Biochemist: This site mixes helices with loops rich in glycine and serine, which offer little side chain to grip. How does an antibody hold a surface like that? The target is an HTH gntR-type domain-containing protein from Nocardiopsis ansamitocini.

Target sequence: MVSGAPIAVSSPGGTDALTGRLKGWSAGPGALYRKLAAALARLVEEGSLAKGERLPSERVLATALGISRTTVVAAYNELRAAGVLDGRKGSGARVDRHR

Starting antibody Fv: VH: QVQLVQSGAEVKKPGASVKVSCETSGYTFTDYGYSWVRQAPGHGLEWMGWIVPKFEITNYAQKLQGRVTMTTDTSTSTAYMELRSLRSDDTAVYYCARIQYPGRTLDYWGQGTLVTVSS VL: DIQMTQSPSSVSASVGDRVTITCRASQGIDDDLAWFQHKPGKAPKLLIYAADNLESGVPSRFSGSGSGTDFTLTISSLQPEDFATYYCQQSYDDSHTFGQGTRLEIK

Computed backbone of the complex, before any changes:
Amino acid sequence: MVSGAPIAVSSPGGTDALTGRLKGWSAGPGALYRKLAAALARLVEEGSLAKGERLPSERVLATALGISRTTVVAAYNELRAAGVLDGRKGSGARVDRHR
Amino acid sequence: QVQLVQSGAEVKKPGASVKVSCETSGYTFTDYGYSWVRQAPGHGLEWMGWIVPKFEITNYAQKLQGRVTMTTDTSTSTAYMELRSLRSDDTAVYYCARIQYPGRTLDYWGQGTLVTVSS
Amino acid sequence: DIQMTQSPSSVSASVGDRVTITCRASQGIDDDLAWFQHKPGKAPKLLIYAADNLESGVPSRFSGSGSGTDFTLTISSLQPEDFATYYCQQSYDDSHTFGQGTRLEIK
């Protein structure tokens, strides 16, 4: 791990498109993970994230946003509990096909 | 060279607000996050919050939630911390620091800004 | 919030001594721990990142170890300029809490 590195030098697998659509997501009161979950749910509701689409892994998204992995894990788990992401073990971070 | 230069010392009365600036140079401002840390006399370092300018993300220490606002001005490569409803126990030296990644540790620090809150 | 507890609160030691300072997290934080040196009138200085990586320009007498909940900072041969207060800080979650500090006094 190189000291002094910036927020993710490059975003793997189209993460740039996702982070660009999340600008301002942390605005307002409340826990950071809930706001991230709400923003991602909104993108799914709008059709900006398609059914069955794979989101970046928790580690990749955390690095791309400059936030903790634990926040992304909590956000993804909230989305799985709400049926926005596929809740099956081993499915990764995939938008539920049945919404 | 990486540099973080903070605004000068301030003397405030209880109930007032203070806004401390942290002007950066020697690198691309939006490539990093910024943490604010303070130290009251006789006390240790206390994390106050951080901001990621690239995505406009903030996170504040729970005890300061509602009293602190962290902002940036990317056109001047400057981070700001505003603390409202000041109390005497807010007397401290306030530091800004750059967050390096991916470990999110504080590699470069400003020189500190003394804020004194007294009646 | 993850609580960071340092031991001892203070230590007096002689030049040349080996000094060990510990930091304990209230939960597992992997290796997301940094050590800082803070001298009066100066900004804090990063010594160790990711538990055991020496920051550029920091003397090799400083070293860090540990993972999970228990971490140590070691100064192998204490020098007069090492008089300072030392802090650990976790960055595992988004609340980047510090330990309460360890004051090192040189006899």

Structural biologist: The available handles are exposed backbone, hydroxyl groups and nonpolar side chains. H: and L: mark the antibody's heavy and light chains, each numbered sequentially, and unprefixed residues are the target's. Every structure, and every verdict on whether binding rises, falls or holds, is computed rather than measured. Each variant is built on and compared with the incumbent, the best design so far.

Biochemist: I claim the H:R98L plus H:Q100S variant binds better than the starting design. Do you agree?

Structural biologist: No, it is predicted to bind far worse. In CDR-H3, H:Arg98 grazes Gly4, while H:Gln100 packs against it and hydrogen-bonds to its backbone. The variant has no reliable docking arrangement. Losing arginine's charge or glutamine's reach could matter, but I cannot separate them.

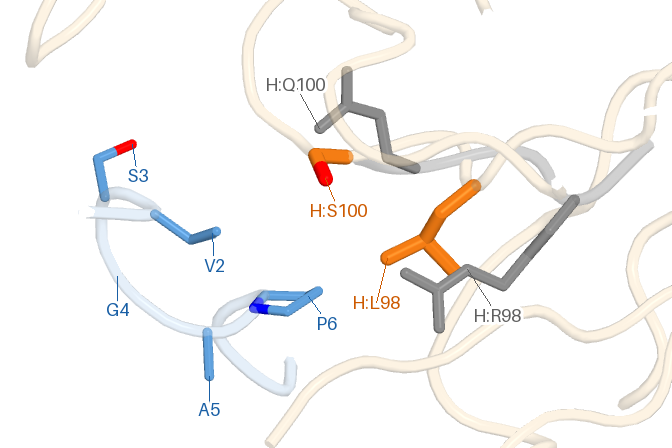
H:Q100S and H:R98L near Ser3, Gly4 and Ala5, with old side chains gray, new ones orange and target residues blue. Each close-up shows one of several predicted models, with close polar atoms joined by dashes; only those that persist from model to model count as bonds in the text.

Biochemist: Is binding better after L:Y92S with L:D94V?

Structural biologist: No, the prediction is much worse. In CDR-L3, L:Tyr92 brushes Ser68 and Thr70. L:Asp94 lies against Leu32 and Ser68, hydrogen-bonding to Ser68's backbone and to the Ser68 and Thr71 hydroxyls. The variant's placement is uncertain. Valine's side chain cannot make those bonds, a plausible cost, though the tyrosine is gone too.

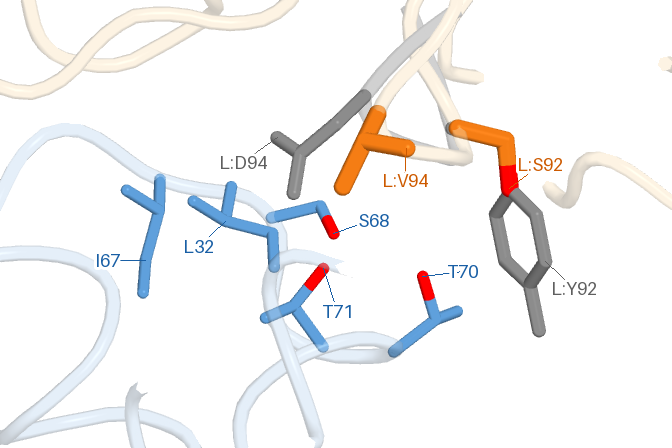
L:D94V and L:Y92S overlaid on the earlier pose, near Ser68, Thr70 and Thr71.

Biochemist: What would you expect H:P102E, H:R104Y and H:D107Q together to do to binding?

Structural biologist: Probably little, so the incumbent stays. Within CDR-H3, H:Tyr104 gives up arginine's contact with Ser68, keeps Ile67 and bonds to its backbone. Position 102 has no steady contact either way, and 107 loses a faint one with Gly4. The pose shifts, costing H:Asp31 its hold on Pro6 and Ile7, and H:Tyr32 its bond to Gly4. Gains and losses may cancel.

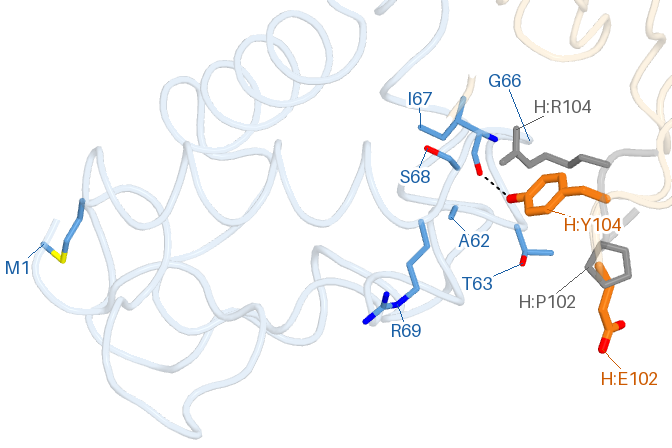
H:R104Y and H:P102E near Gly66, Ile67 and Ser68.

Biochemist: Are H:G33F and H:E56Q tolerated without loss of affinity?

Structural biologist: No, predicted affinity drops sharply. H:Gly33 in CDR-H1 just reaches Ile7, while H:Glu56 in CDR-H2 rests on Lys23 and bonds through its backbone to Ser26. No convincing complex emerges. A ring replacing glycine could crowd the interface, and glutamine removes a negative charge beside lysine. Either might contribute.

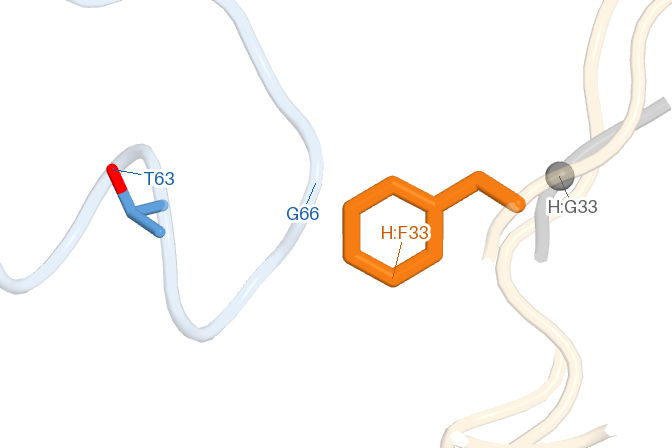
H:G33F near Thr63 and Gly66.

Biochemist: Is the H:Y101N variant worse at binding than the incumbent?

Structural biologist: No, it is predicted to be equivalent, and is not adopted. H:Tyr101 in CDR-H3 bonds backbone to backbone with Ala5 and packs on Pro6, Ile7 and Gly66. Asparagine loses only Gly66, adding bonds to the Gly4 and Pro6 backbones and packing on Ala5, while H:Lys54 meets Ala8. Polar contacts apparently compensate for the ring.

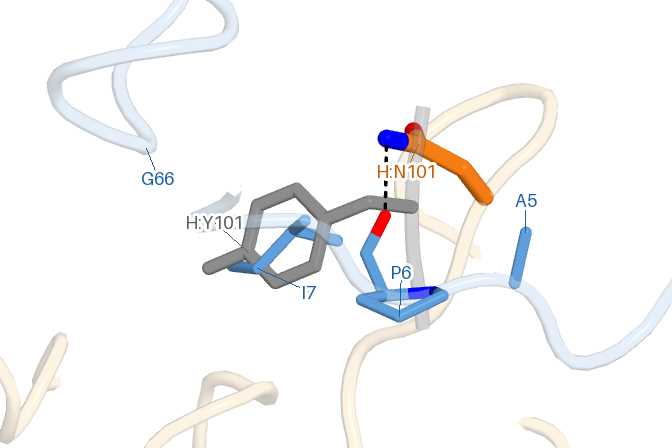
H:Y101N near Ala5, Pro6, Ile7 and Gly66.

Biochemist: Suppose I say H:I57Q, H:T58H and H:P102K make a better binder. Agree or disagree?

Structural biologist: Disagree; modelled binding is far weaker, with no dependable pose. H:Ile57 in CDR-H2 sits against Trp25, Leu65 and Ile67, whereas H:Thr58 skims Ser26 and Leu32, and H:Pro102 has no lasting contact. A polar amide in that greasy patch is my suspect, but it comes with other edits.

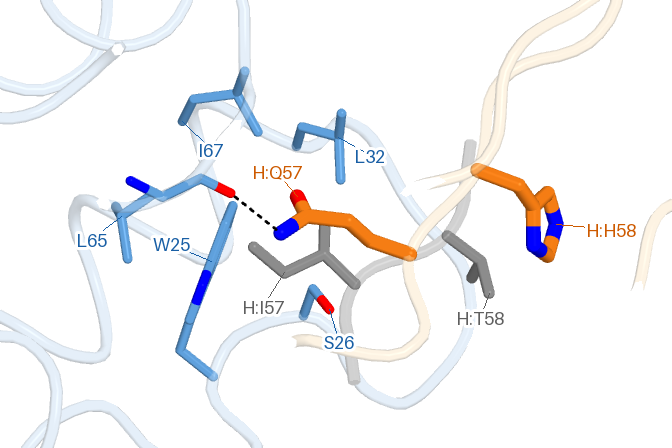
H:I57Q and H:T58H near Trp25, Leu32, Leu65 and Ile67.

Biochemist: Does binding improve after H:D107E with L:Y49H?

Structural biologist: It is essentially unchanged in the prediction, so neither edit is kept. The longer H:Glu107 hydrogen-bonds to Ser3, where aspartate only grazed Gly4. Framework position L:49 makes no steady contact with either side chain. L:Asp94 picks up Ile67, but H:Gln100 loses its bond to Gly4, which looks like an even trade.

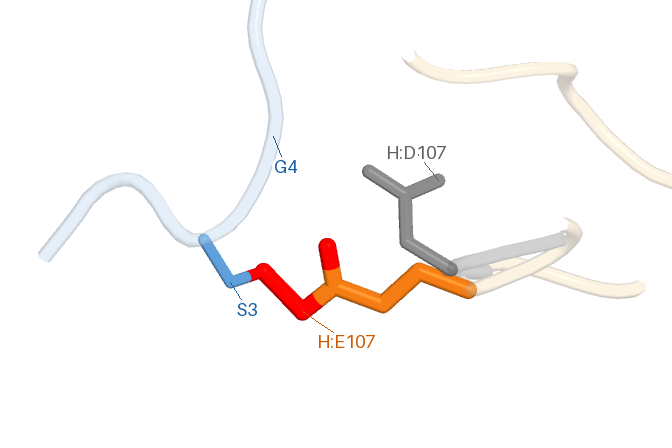
H:D107E near Ser3 and Gly4.

Biochemist: What should H:G33I alone do to binding strength?

Structural biologist: Weaken it, according to the prediction. Isoleucine packs on Ile7 and Gly66, where glycine hardly met Ile7. Meanwhile H:Tyr101 loses Gly66 and gains Ala5. I infer that bulk here competes with neighbouring packing, which would also fit the phenylalanine variant. Added contact need not mean a better fit.

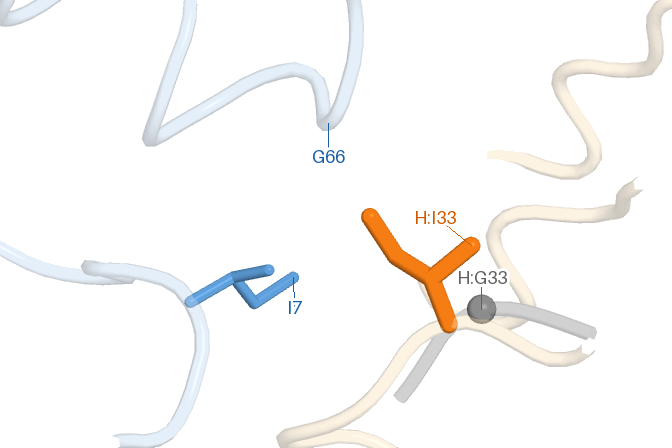
H:G33I near Ile7 and Gly66.

Biochemist: Can the antibody take H:R98D and H:D107S without losing affinity?

Structural biologist: No, the computed loss is large, and the variant finds no trustworthy pose. Both original residues only brush Gly4, so direct contacts explain little. Arginine and aspartate at the base of CDR-H3 often form a salt bridge that supports the loop, and these edits may remove such support.

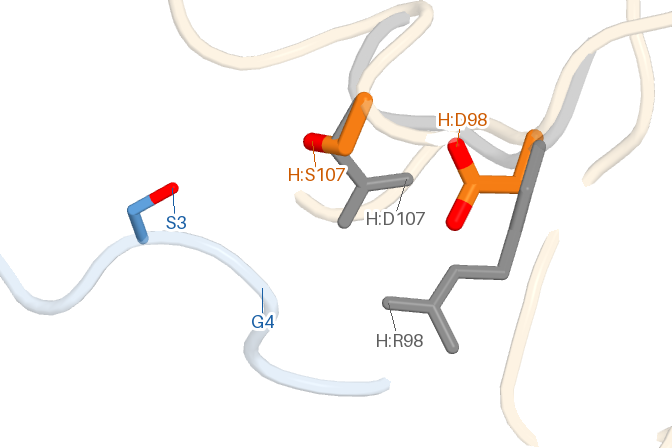
H:D107S and H:R98D overlaid on the earlier pose, near Ser3 and Gly4.

Biochemist: Is a variant with H:P102E, H:D107N and L:D94G worse than the incumbent?

Structural biologist: Yes, far worse in the model, and its docking is unresolved. H:Pro102 and H:Asp107 offer little direct contact, and H:P102E has appeared in a neutral variant. Glycine removes the L:Asp94 carboxylate that engages Ser68 and Thr71. Suspicion again falls there, without an isolated test.

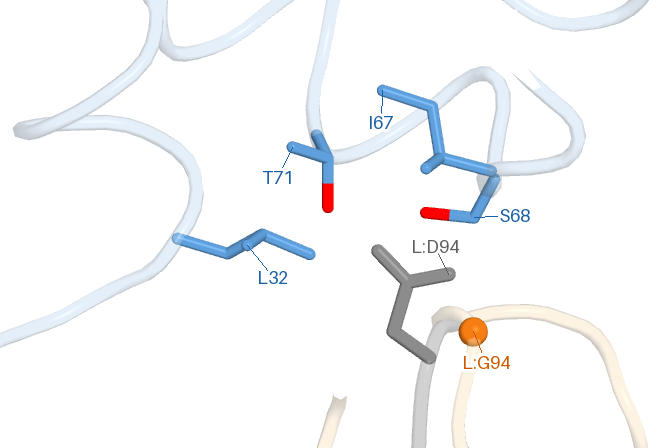
L:D94G overlaid on the earlier pose, near Leu32, Ser68 and Thr71.

Biochemist: My claim is that H:I57V beats the incumbent. Do you agree?

Structural biologist: I agree, it is predicted to bind better and becomes the incumbent. Valine keeps Trp25 but exchanges Leu65 and Ile67 for Ser26 and Leu32, and H:Trp50 also lets go of Ile67. Being a carbon smaller yet still nonpolar and branched, valine may let CDR-H2 settle more comfortably against Trp25.

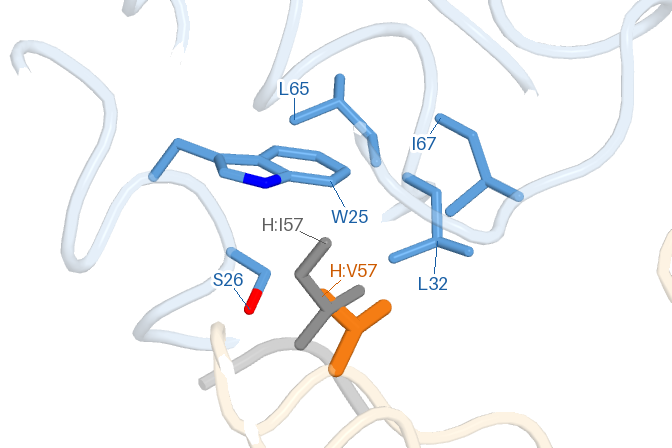
H:I57V near Trp25, Ser26, Leu32, Leu65 and Ile67.

Biochemist: Is binding better after H:V57W?

Structural biologist: No, it is expected to be much worse. Valine's packing on Trp25, Ser26 and Leu32 gives way to a complex that cannot be placed reliably. An indole is probably too large, so being hydrophobic seems insufficient here.

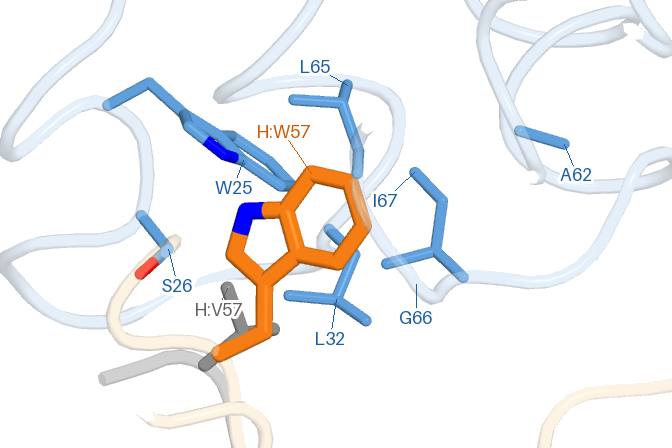
H:V57W overlaid on the earlier pose, near Trp25, Leu32, Leu65 and Ile67.

Biochemist: What do you expect from H:F55L with H:T58R?

Structural biologist: Probably stronger binding, and both edits join H:I57V in the incumbent. In CDR-H2, H:Phe55 packs on Thr19 and Leu65, while leucine lightly touches those plus Leu22, Lys23, Trp25 and Ser26. H:Arg58 adds a glancing contact with Ser26 to threonine's with Leu32, and H:Arg104 leaves Ser68. Leucine may adapt better than a flat ring, but these light contacts neither explain the gain nor assign it.

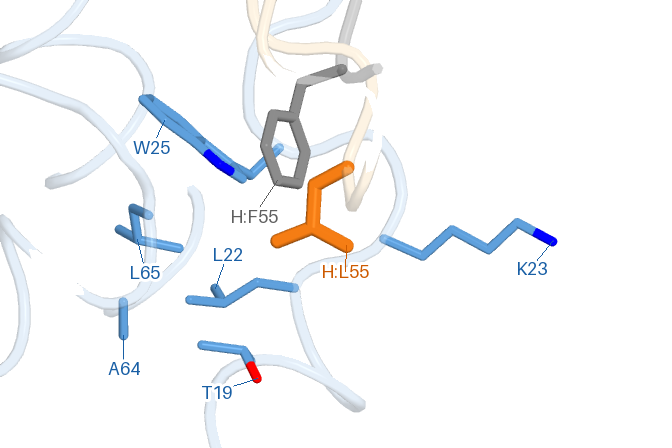
H:F55L near Thr19, Leu22, Trp25 and Leu65.

Biochemist: Is H:Y32D tolerated with affinity intact?

Structural biologist: No, predicted affinity falls steeply. H:Tyr32 in CDR-H1 packs on Pro6 and hydrogen-bonds to the Gly4 backbone, and with aspartate no credible pose remains. Aromatic rings pack well against proline, and a short, charged side chain presumably cannot replace that surface.

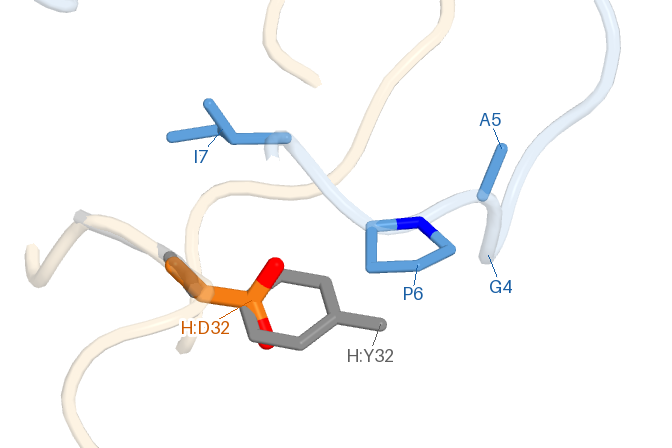
H:Y32D overlaid on the earlier pose, near Gly4, Pro6 and Ile7.

Biochemist: Do H:Y32Q, H:E56S and H:V57N make a worse binder than the incumbent?

Structural biologist: Yes, the prediction is far worse, with no well-defined complex. The ring on Pro6 and the valine on Trp25 both become polar amides, plausibly undermining separate nonpolar contacts. H:Glu56 by now only skims Ser26. I cannot apportion the loss.

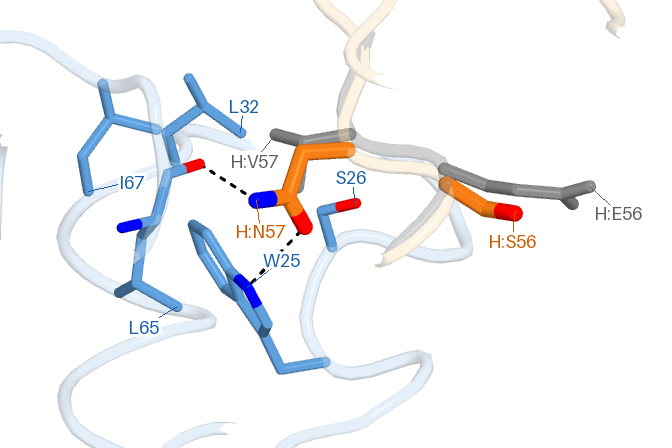
H:V57N and H:E56S near Trp25, Ser26 and Leu32.

Biochemist: I propose that the H:V52P variant is the better binder. Agree or disagree?

Structural biologist: Disagree; computed binding is much weaker. H:Val52 in CDR-H2 lies against Gly66, and the proline variant has no secure placement. Proline removes a backbone NH and restricts the chain, so it may distort the loop, especially with H:Pro53 next door.

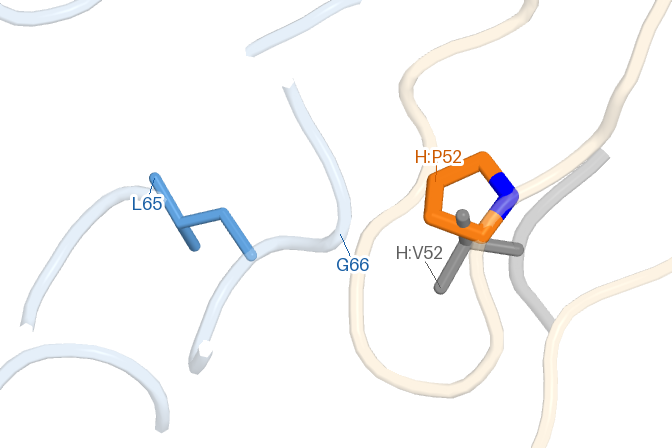
H:V52P overlaid on the earlier pose, near Leu65 and Gly66.

Biochemist: Is binding better after H:D31G, H:Q100V and H:G103E?

Structural biologist: Yes, it is predicted to be better, and all three enter the incumbent. H:Gly31 in CDR-H1 loses aspartate's packing on Pro6 but keeps the backbone bond to Ile7. H:Val100 packs on Gly4 as glutamine does, and position 103 has no steady contact before or after. The contacts do not explain the gain, and no edit can take individual credit.

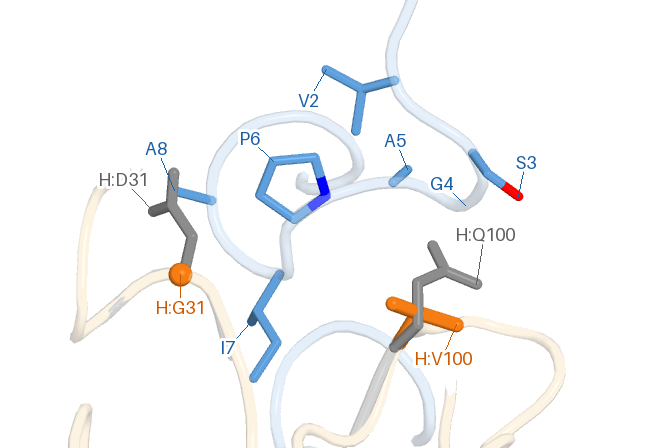
H:Q100V and H:D31G near Gly4, Pro6 and Ile7.

Biochemist: What would H:G31D, H:Y32L and H:P102L do to binding?

Structural biologist: Probably weaken it greatly, so the incumbent stands. Position 31 loses its backbone bond to Ile7, and H:Leu32 does not maintain tyrosine's contact with Pro6. Position 102 grazes Thr63 either way. Earlier designs hold Ile7 with H:Asp31, so I suspect the missing ring, although this combination cannot prove it.

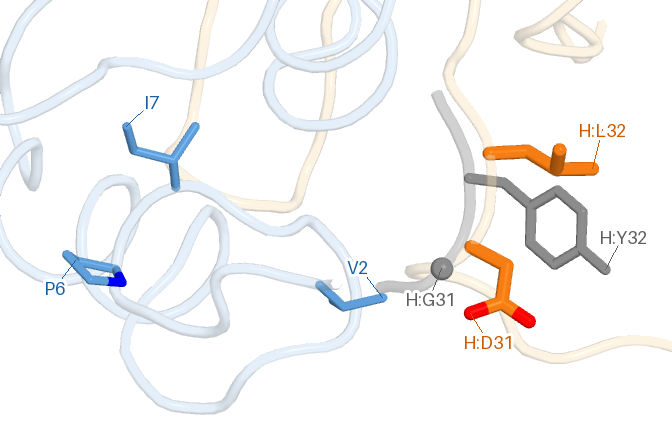
H:Y32L and H:G31D near Val2, Pro6 and Ile7.

Biochemist: Which design comes out best overall?

Structural biologist: The one carrying H:D31G, H:F55L, H:I57V, H:T58R, H:Q100V and H:G103E. It is predicted to bind far better than the start, with a confidently modelled interface.

Final sequence: VH: QVQLVQSGAEVKKPGASVKVSCETSGYTFTGYGYSWVRQAPGHGLEWMGWIVPKLEVRNYAQKLQGRVTMTTDTSTSTAYMELRSLRSDDTAVYYCARIVYPERTLDYWGQGTLVTVSS VL: DIQMTQSPSSVSASVGDRVTITCRASQGIDDDLAWFQHKPGKAPKLLIYAADNLESGVPSRFSGSGSGTDFTLTISSLQPEDFATYYCQQSYDDSHTFGQGTRLEIK

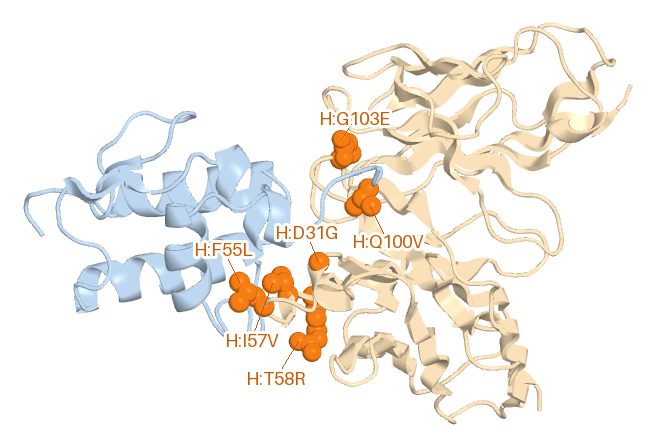
The whole final complex, with the target pale blue, the binder pale orange and side chains that differ from the start as orange spheres.

Biochemist: So what does this target want from a binder?

Structural biologist: Along the target's N-terminal stretch, the predictions favor backbone pairing, H:Gly31 with Ile7 and H:Tyr101 with Ala5, supported by the H:Tyr32 ring on Pro6 and H:Val100 on Gly4. Asparagine serves about equally at H:101.

At Trp25 they favor modest aliphatic side chains, H:Val57 and H:Leu55, with valine's benefit shown on its own. H:Trp50 and H:Asn59 cover Leu32, and H:Val52 meets Gly66. The hydroxyls of Ser68 and Thr71 appear to want the L:Asp94 carboxylate, with L:Tyr92 alongside on Thr70.

They argue against bulk at H:33, tryptophan at H:57, proline at H:52 and aspartate at H:32. More tentatively, because the evidence comes from combined edits, avoid polar amides at H:57, other nonaromatic residues at H:32, and replacing H:Arg98 or L:Asp94.